The target was a substrate-binding domain-containing protein from Micrococcales. Its binding site was a largely nonpolar surface made of a helix, several strands and the loops around them, with arginines along its rim.

Target sequence: MTVLRGDFTRASGRRAAEELLAAGVPAALIAANDQMALGALDVLRGAGIRVPDDVLVTGFDGIEAAALSQPPLTTIRQPMIDLGRAAVQVLARRLENAEADPVVARLPLQILLRESSQRPV

Starting binder, an 88-residue minibinder: MSVLEQVAEVLKEKVKEFFEDEAPGIKISVEEENGKEILVIEVSDKVSIDTILKVLKWGAQLITYFYAKNNEQTDEPVYIELIDVKDN

Modelled complex:
Amino acid sequence: MTVLRGDFTRASGRRAAEELLAAGVPAALIAANDQMALGALDVLRGAGIRVPDDVLVTGFDGIEAAALSQPPLTTIRQPMIDLGRAAVQVLARRLENAEADPVVARLPLQILLRESSQRPV
Amino acid sequence: MSVLEQVAEVLKEKVKEFFEDEAPGIKISVEEENGKEILVIEVSDKVSIDTILKVLKWGAQLITYFYAKNNEQTDEPVYIELIDVKDN
């Protein structure tokens, strides 16, 4: 698997995927967000590389466009809200020197499994 | 190995690679509660908030990837439990 790096735009996802194609197609791409994942799907489709058959692609965010892509994108629903809340809770605990329960949060992750990563049985 | 155990192993490797100085304060494990596994991330008070956010994001990304790779169906959330302890 390879992590796509960029500036979270679709264009940067295209550029990162083009660089990976030149170096050799990985078995899986983990995009930093959905927009970059959609950019990678554009490039893979244009190169005749099959998703998910040749490459699995996953995103991050759960944007509306991810459900409508070709193929529809596997991602995670709005994770940054819960992650940001957890970080603020840690900061608050430390500033107050709280002796409260050390369990800060249980973060519910809603995975949206779609055709970009699922092969038919 | 379970899906979350695979996540935990890869996440430990990434933490050691990218956060060498803070890695000793970051413990990653899998625990079971009511028949469901939970990814547990325990941080000491020496681990910065920025590092915590990056580790949580990586955990979520790896969970998504490994559930997808193993074709795991889930109608329920997958949980990360965050623990913040004093370094003693």

The binder laid its third helix across the target's Ile30, Phe60, Leu83 and Leu109, and paired its third strand with the target strand running from Val103 to Leu109. All structures and effects on binding described here were computed, and none was measured. Each trial altered the template, meaning the best design so far, and was compared with it.

In trial 1, the binder's Thr64 was changed to Ser, and affinity was expected to stay about the same. Thr64, in the third helix, had rested against the target's Thr58 and Thr75, whereas serine touched Ile76. The methyl group of threonine apparently contributed little, and the starting design remained the template.

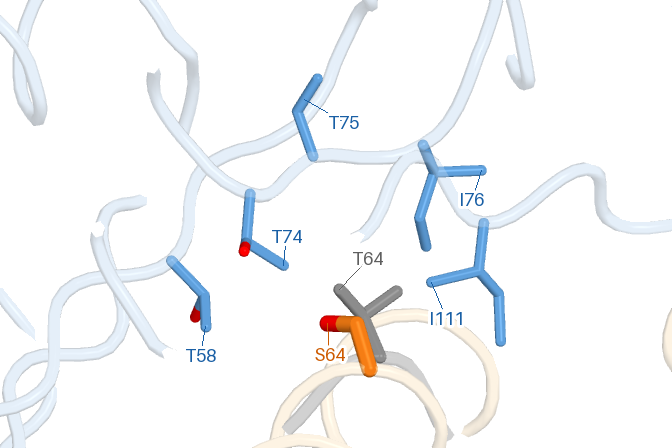
Thr64 to Ser near the target's Thr58, Thr75 and Ile76, with the old side chain gray, the new one orange and target residues blue. These views use one predicted model apiece and draw its polar contacts as dashes; some don't hold up in repeat predictions, and the text doesn't count them.

Trial 2, Tyr79 to Glu in the binder's third strand, was also expected to leave affinity unchanged. The tyrosine had lain against the target's Arg106 and Pro108, while glutamate formed a salt bridge with Arg106. Charge pairing seems to have roughly replaced the ring's packing. The substitution was not kept.

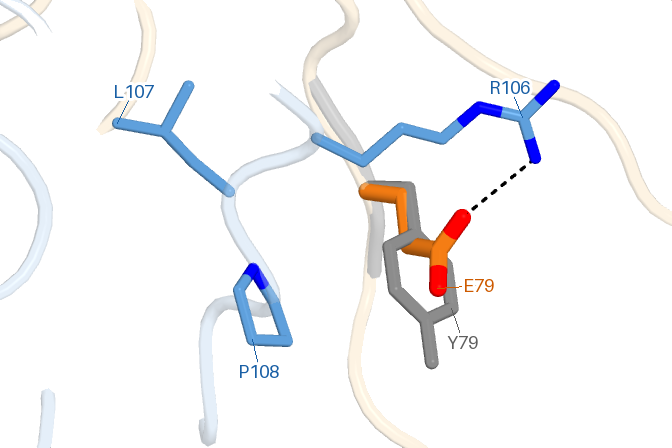
Tyr79 to Glu beside the target's Arg106 and Pro108.

Trial 3 changed the binder's Thr64 to Leu and was expected to enhance affinity. Leucine kept the contacts with the target's Thr58 and Thr75 and also reached its Thr74, Ile76 and Ile111. A larger nonpolar side chain probably filled a hollow that threonine and serine left partly empty. This design became the template.

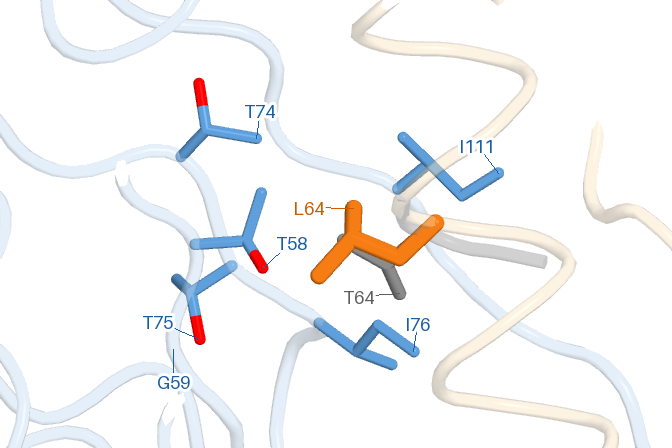
Thr64 to Leu among the target's Thr58, Thr74, Thr75, Ile76 and Ile111.

For trial 4, Glu81 to Lys in the binder's third strand, little change in affinity was predicted. Glutamate had touched the target's Val103 and formed a salt bridge with its Arg106. Lysine touched Val104 and put a positive charge near that arginine. Tolerance of this reversal suggests that the salt bridge was worth little, as is common for exposed ion pairs. The template stood.

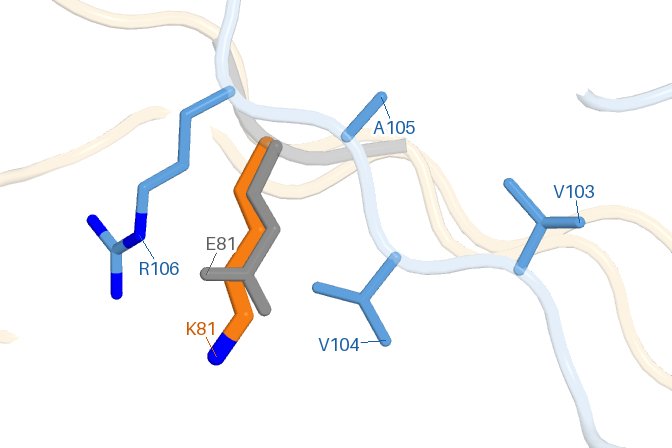
Glu81 to Lys near the target's Val103, Val104 and Arg106.

Trial 5 replaced Thr74, in a binder loop, with Val, again with no expected shift in affinity. Threonine had no persistent target contact in this template, and valine only grazed the target's Ile111 and Leu113, probably too lightly to matter. It was not adopted.

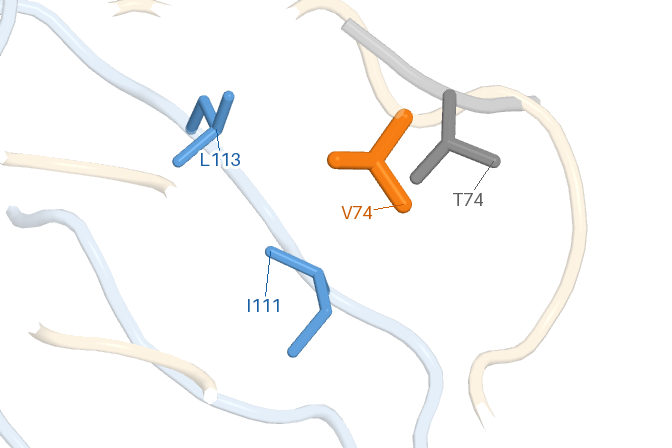
Thr74 to Val near the target's Ile111 and Leu113.

Trial 6 combined Leu53 to Glu, Gln61 to Leu and Tyr65 to Phe in the binder's third helix, and predicted affinity held steady. Glu53 kept contact with the target's Ala87 but lost its Leu83. Leu61 gave up glutamine's hydrogen bond to the backbone of the target's Ala31 while adding contact with Ala32. Phe65 retained the target's Met1, Ala28 and Ile30 and added its Leu56. Gains and losses may have cancelled, and the template was unchanged.

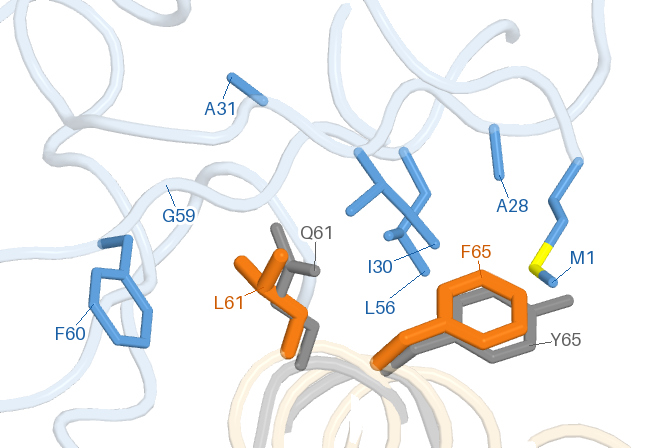
Gln61 to Leu and Tyr65 to Phe near the target's Met1, Ala28, Ile30, Ala31 and Phe60.

In trial 7, the binder's Lys57 to Ser, Leu82 to Glu and Ile83 to Phe were together expected to reduce affinity greatly. The binder adopted a different pose. Ser57, in the helix, lacked lysine's hydrogen bond to the backbone of the target's Ala32 and only brushed Phe60. Binder residues 82 and 83 left the target strand, with glutamate now meeting the target's Val3 and phenylalanine its Ala32 and Phe60. No single substitution could be blamed, and all were discarded.

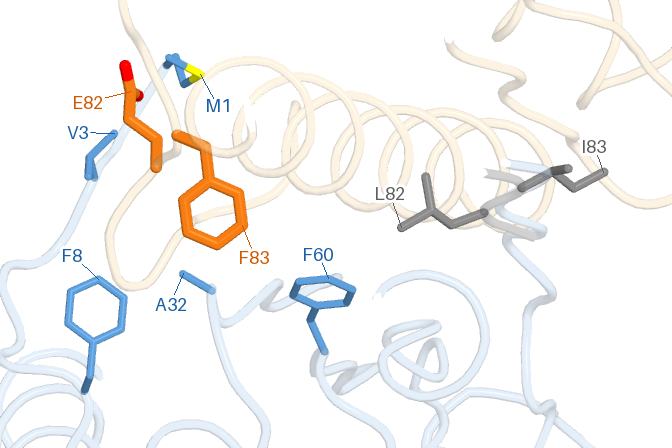
Leu82 to Glu and Ile83 to Phe near the target's Val3, Ala32 and Phe60, with the old binder laid onto the new pose.

Trial 8 brought together the binder's Tyr79 to Glu, Glu81 to Lys and Lys86 to Pro, a combination expected to enhance affinity. Glu79 formed a salt bridge with the target's Arg106, while Lys81 lay against Val104 and Arg106 despite the like charge. In the following loop, Pro86 met the target's Pro102, where lysine had made no lasting contact. The binder's Asp45 also gained a salt bridge with the target's Arg93.

The two strand substitutions had each been neutral alone. Glu79 may have offset the new charge at position 81, or proline may have steadied the loop, but proline was never tested by itself. All three passed into the new template.

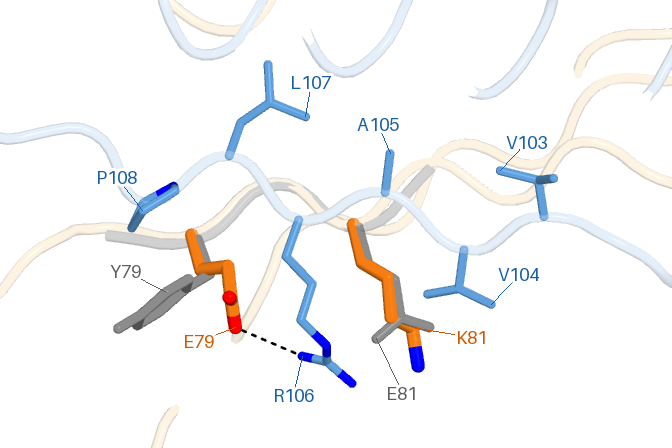
Tyr79 to Glu and Glu81 to Lys along the target strand bearing Val104, Arg106 and Pro108.

Trial 9 tested the binder's Leu53 to Glu alone, and affinity was expected to remain similar. As before, contact with the target's Leu83 disappeared and contact with Ala87 survived. This helix position may be exposed enough for a carboxylate to stay in water. The template kept leucine.

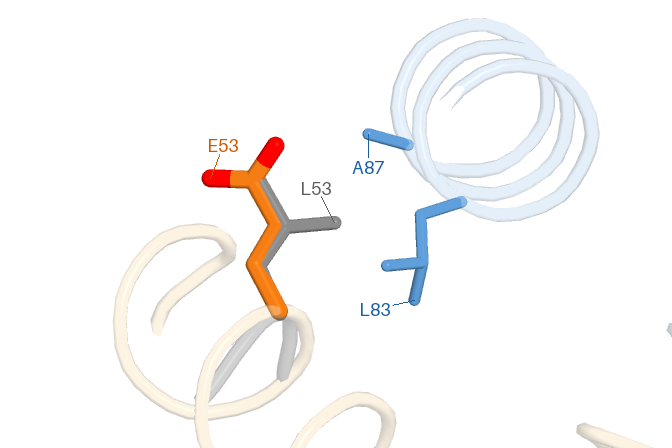
Leu53 to Glu beside the target's Leu83 and Ala87.

A large reduction in affinity was expected from trial 10, Ile63 to Phe in the binder's third helix. Isoleucine had only skimmed the target's Leu109 and Ile111, and phenylalanine rested against Ile111. These contacts do not explain the loss, though the bulky ring may have disturbed the binder's own packing. It was rejected.

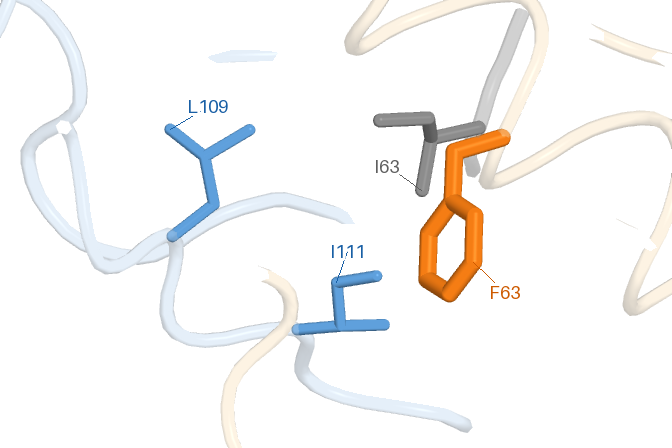
Ile63 to Phe near the target's Leu109 and Ile111.

Trial 11 introduced Val78 to Ile, Ile80 to Tyr and Asp84 to Ile in the binder's third strand, and was expected to reduce affinity. Positions 78 and 80 kept their backbone pairing, and Tyr80 added a hydrogen bond to the target's Gln78. Ile84, however, could not form aspartate's salt bridges with the target's Arg93 and Arg94, and the binder's Ser44 lost its hydrogen bond to Arg94. Weaker engagement of these arginines is a plausible cause, although it was not isolated. None was retained.

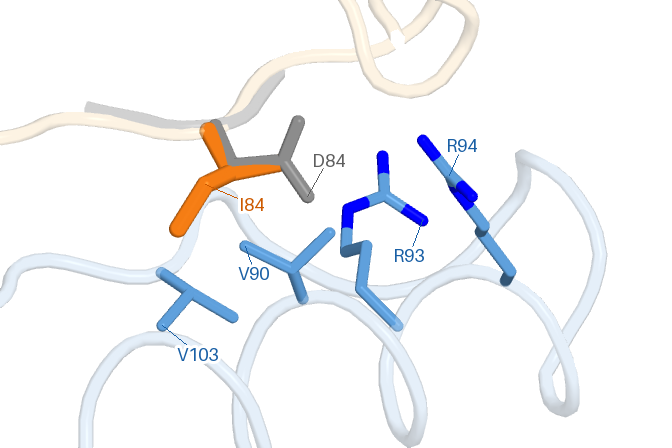
Asp84 to Ile near the target's Val90, Arg93, Arg94 and Val103.

Trial 12, with the binder's Val43 to Thr, Ile49 to Leu and Thr74 to Val, was expected to be neutral for affinity. Position 43, in the second strand, stayed in marginal contact with the target's Arg94. Leu49, in the third helix, kept the target's Val90 and traded Leu91 for Ala87. Val74 gained contact with the target's Ile111 while the binder's Tyr67 lost it. These looked like even exchanges, and the template stayed.

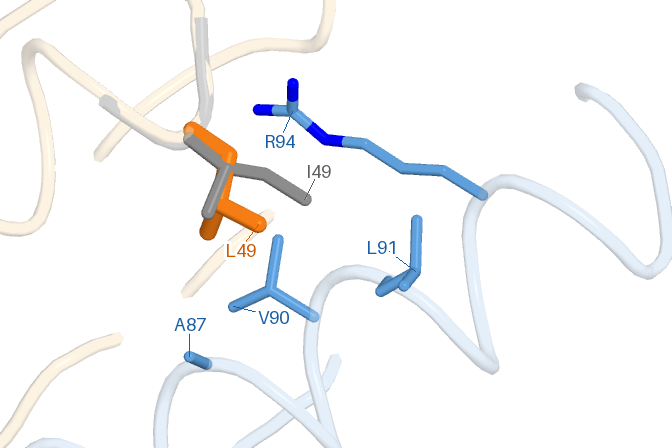
Ile49 to Leu beside the target's Ala87, Val90 and Leu91.

In trial 13, the binder's Ile52 to Met, Leu64 to Asn and Val78 to Ile were expected to reduce affinity sharply. Met52 settled against the target's Val90, and Ile78 kept its backbone bond to Leu109 but lost contact with Ile111. Asn64 hydrogen-bonded to the backbone of the target's Gly59, yet gave up Thr58, Thr74 and Ile111. Burying a polar amide in place of leucine probably cost more than that bond returned, though the other substitutions may have contributed. The set was dropped.

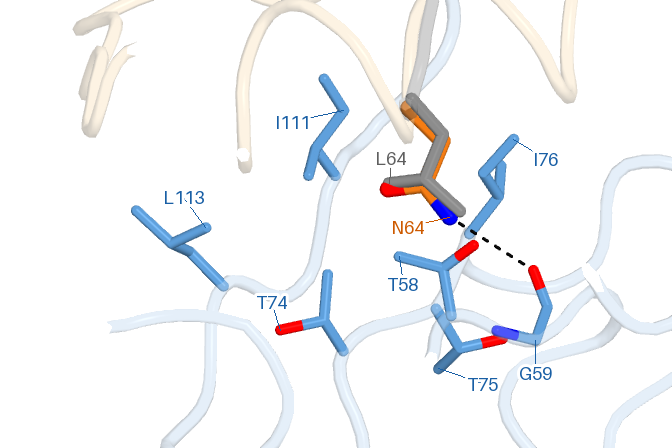
Leu64 to Asn among the target's Thr58, Gly59, Thr75, Ile76 and Ile111.

Trial 14 changed the binder's Ile38 to Trp, Lys57 to Leu and Ala60 to Leu, and a steep fall in affinity was expected. Trp38, in the second strand, found no stable target contact. Both leucines reached the target's Leu83, but Leu57 lacked the hydrogen bond to its Ala32. The binder's Gln61 also lost its bond to the target's Ala31, and the binder's Glu33 its salt bridge with Arg106. Added bulk may have shifted the helix, so that new packing came at the cost of polar anchors. The template was retained.

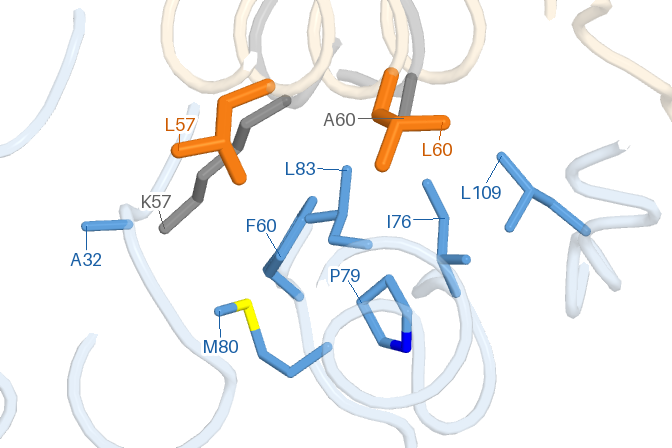
Lys57 to Leu and Ala60 to Leu near the target's Ala32, Phe60, Leu83 and Leu109.

Trial 15 isolated the binder's Ile49 to Leu, with no appreciable effect expected on affinity. Leucine again kept the target's Val90 and exchanged Leu91 for Ala87. Either isomer seemed to suit this nonpolar patch, and isoleucine stayed.

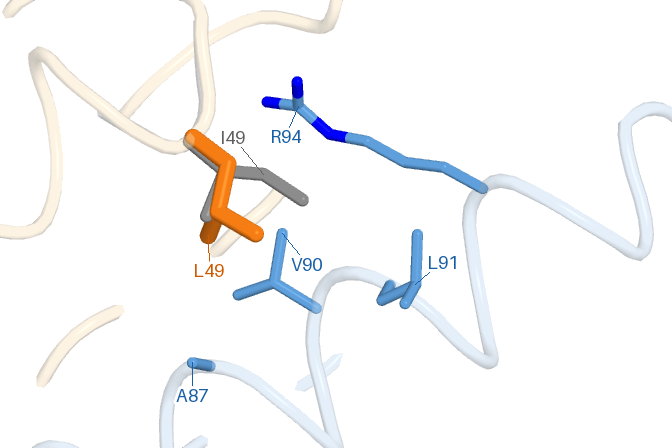
Ile49 to Leu against the target's Ala87, Val90 and Leu91.

Trial 16 made the binder substitutions Ile80 to Tyr, Ile83 to Tyr and Pro86 to Leu, which were expected to reduce affinity. Both tyrosines preserved the contacts of the isoleucines they replaced. Leu86 left the target's Pro102 for Arg93 and Ala98, and the binder's Asp45 lost its salt bridge with Arg93. Tyr80 had now appeared in two designs predicted to be weaker, but never alone, so the loss of proline could equally have mattered here. None was carried forward.

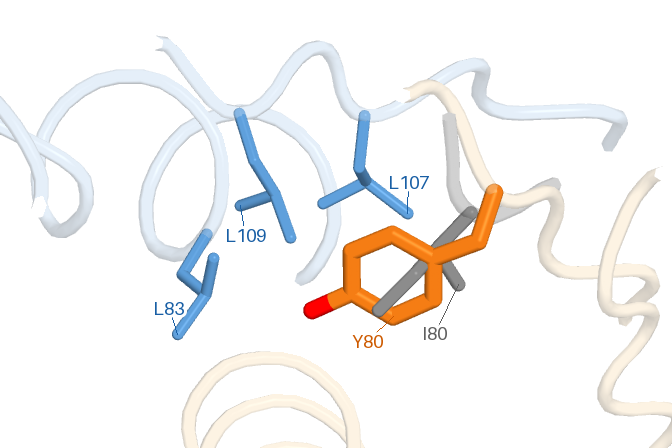
Ile80 to Tyr near the target's Leu83, Leu107 and Leu109.

Trial 17, Ser44 to Ala in the binder's second strand, was expected to leave affinity much as it was. The hydrogen bond to the target's Arg94 came from the binder's backbone and persisted, so the hydroxyl appeared dispensable. The template was left alone.

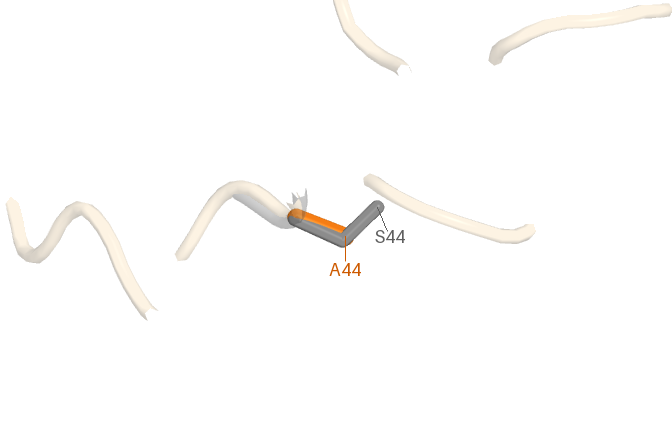
Ser44 to Ala, with no target residue close enough to be drawn.

The best design overall came from trial 8 and carried Thr64 to Leu, Tyr79 to Glu, Glu81 to Lys and Lys86 to Pro. Its interface was predicted with confidence, and it was expected to bind more tightly than the starting design.

Final sequence: MSVLEQVAEVLKEKVKEFFEDEAPGIKISVEEENGKEILVIEVSDKVSIDTILKVLKWGAQLILYFYAKNNEQTDEPVEIKLIDVPDN

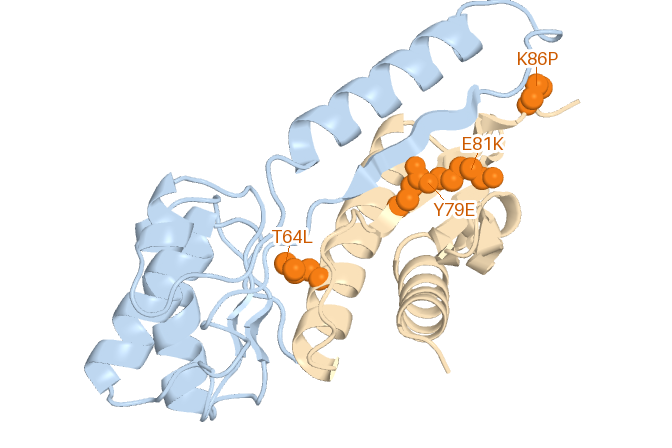
The final complex, with the target pale blue, the binder pale orange and the side chains that differ from the start as orange spheres.

The predictions favored a binder whose helix covered the target's nonpolar face while its strand paired with the target's Val103 to Leu109. The clearest preference was for leucine at binder position 64, in the hollow lined by the target's Thr58, Thr75, Ile76 and Ile111. Glu79, Lys81 and Pro86 were favored as a set along the target's strand edge.

Evidence from combined substitutions supported keeping the binder's Lys57 for its bond to the target's Ala32, a small residue at position 60, aliphatic side chains at 80, 82 and 83, and Asp84 facing the target's Arg93 and Arg94. Binder positions 44, 49, 53 and 74 tolerated the alternatives tried. The predictions argued against phenylalanine at 63 and, less directly, against asparagine at 64, tyrosine at 80, and trading polar anchors for hydrophobic bulk.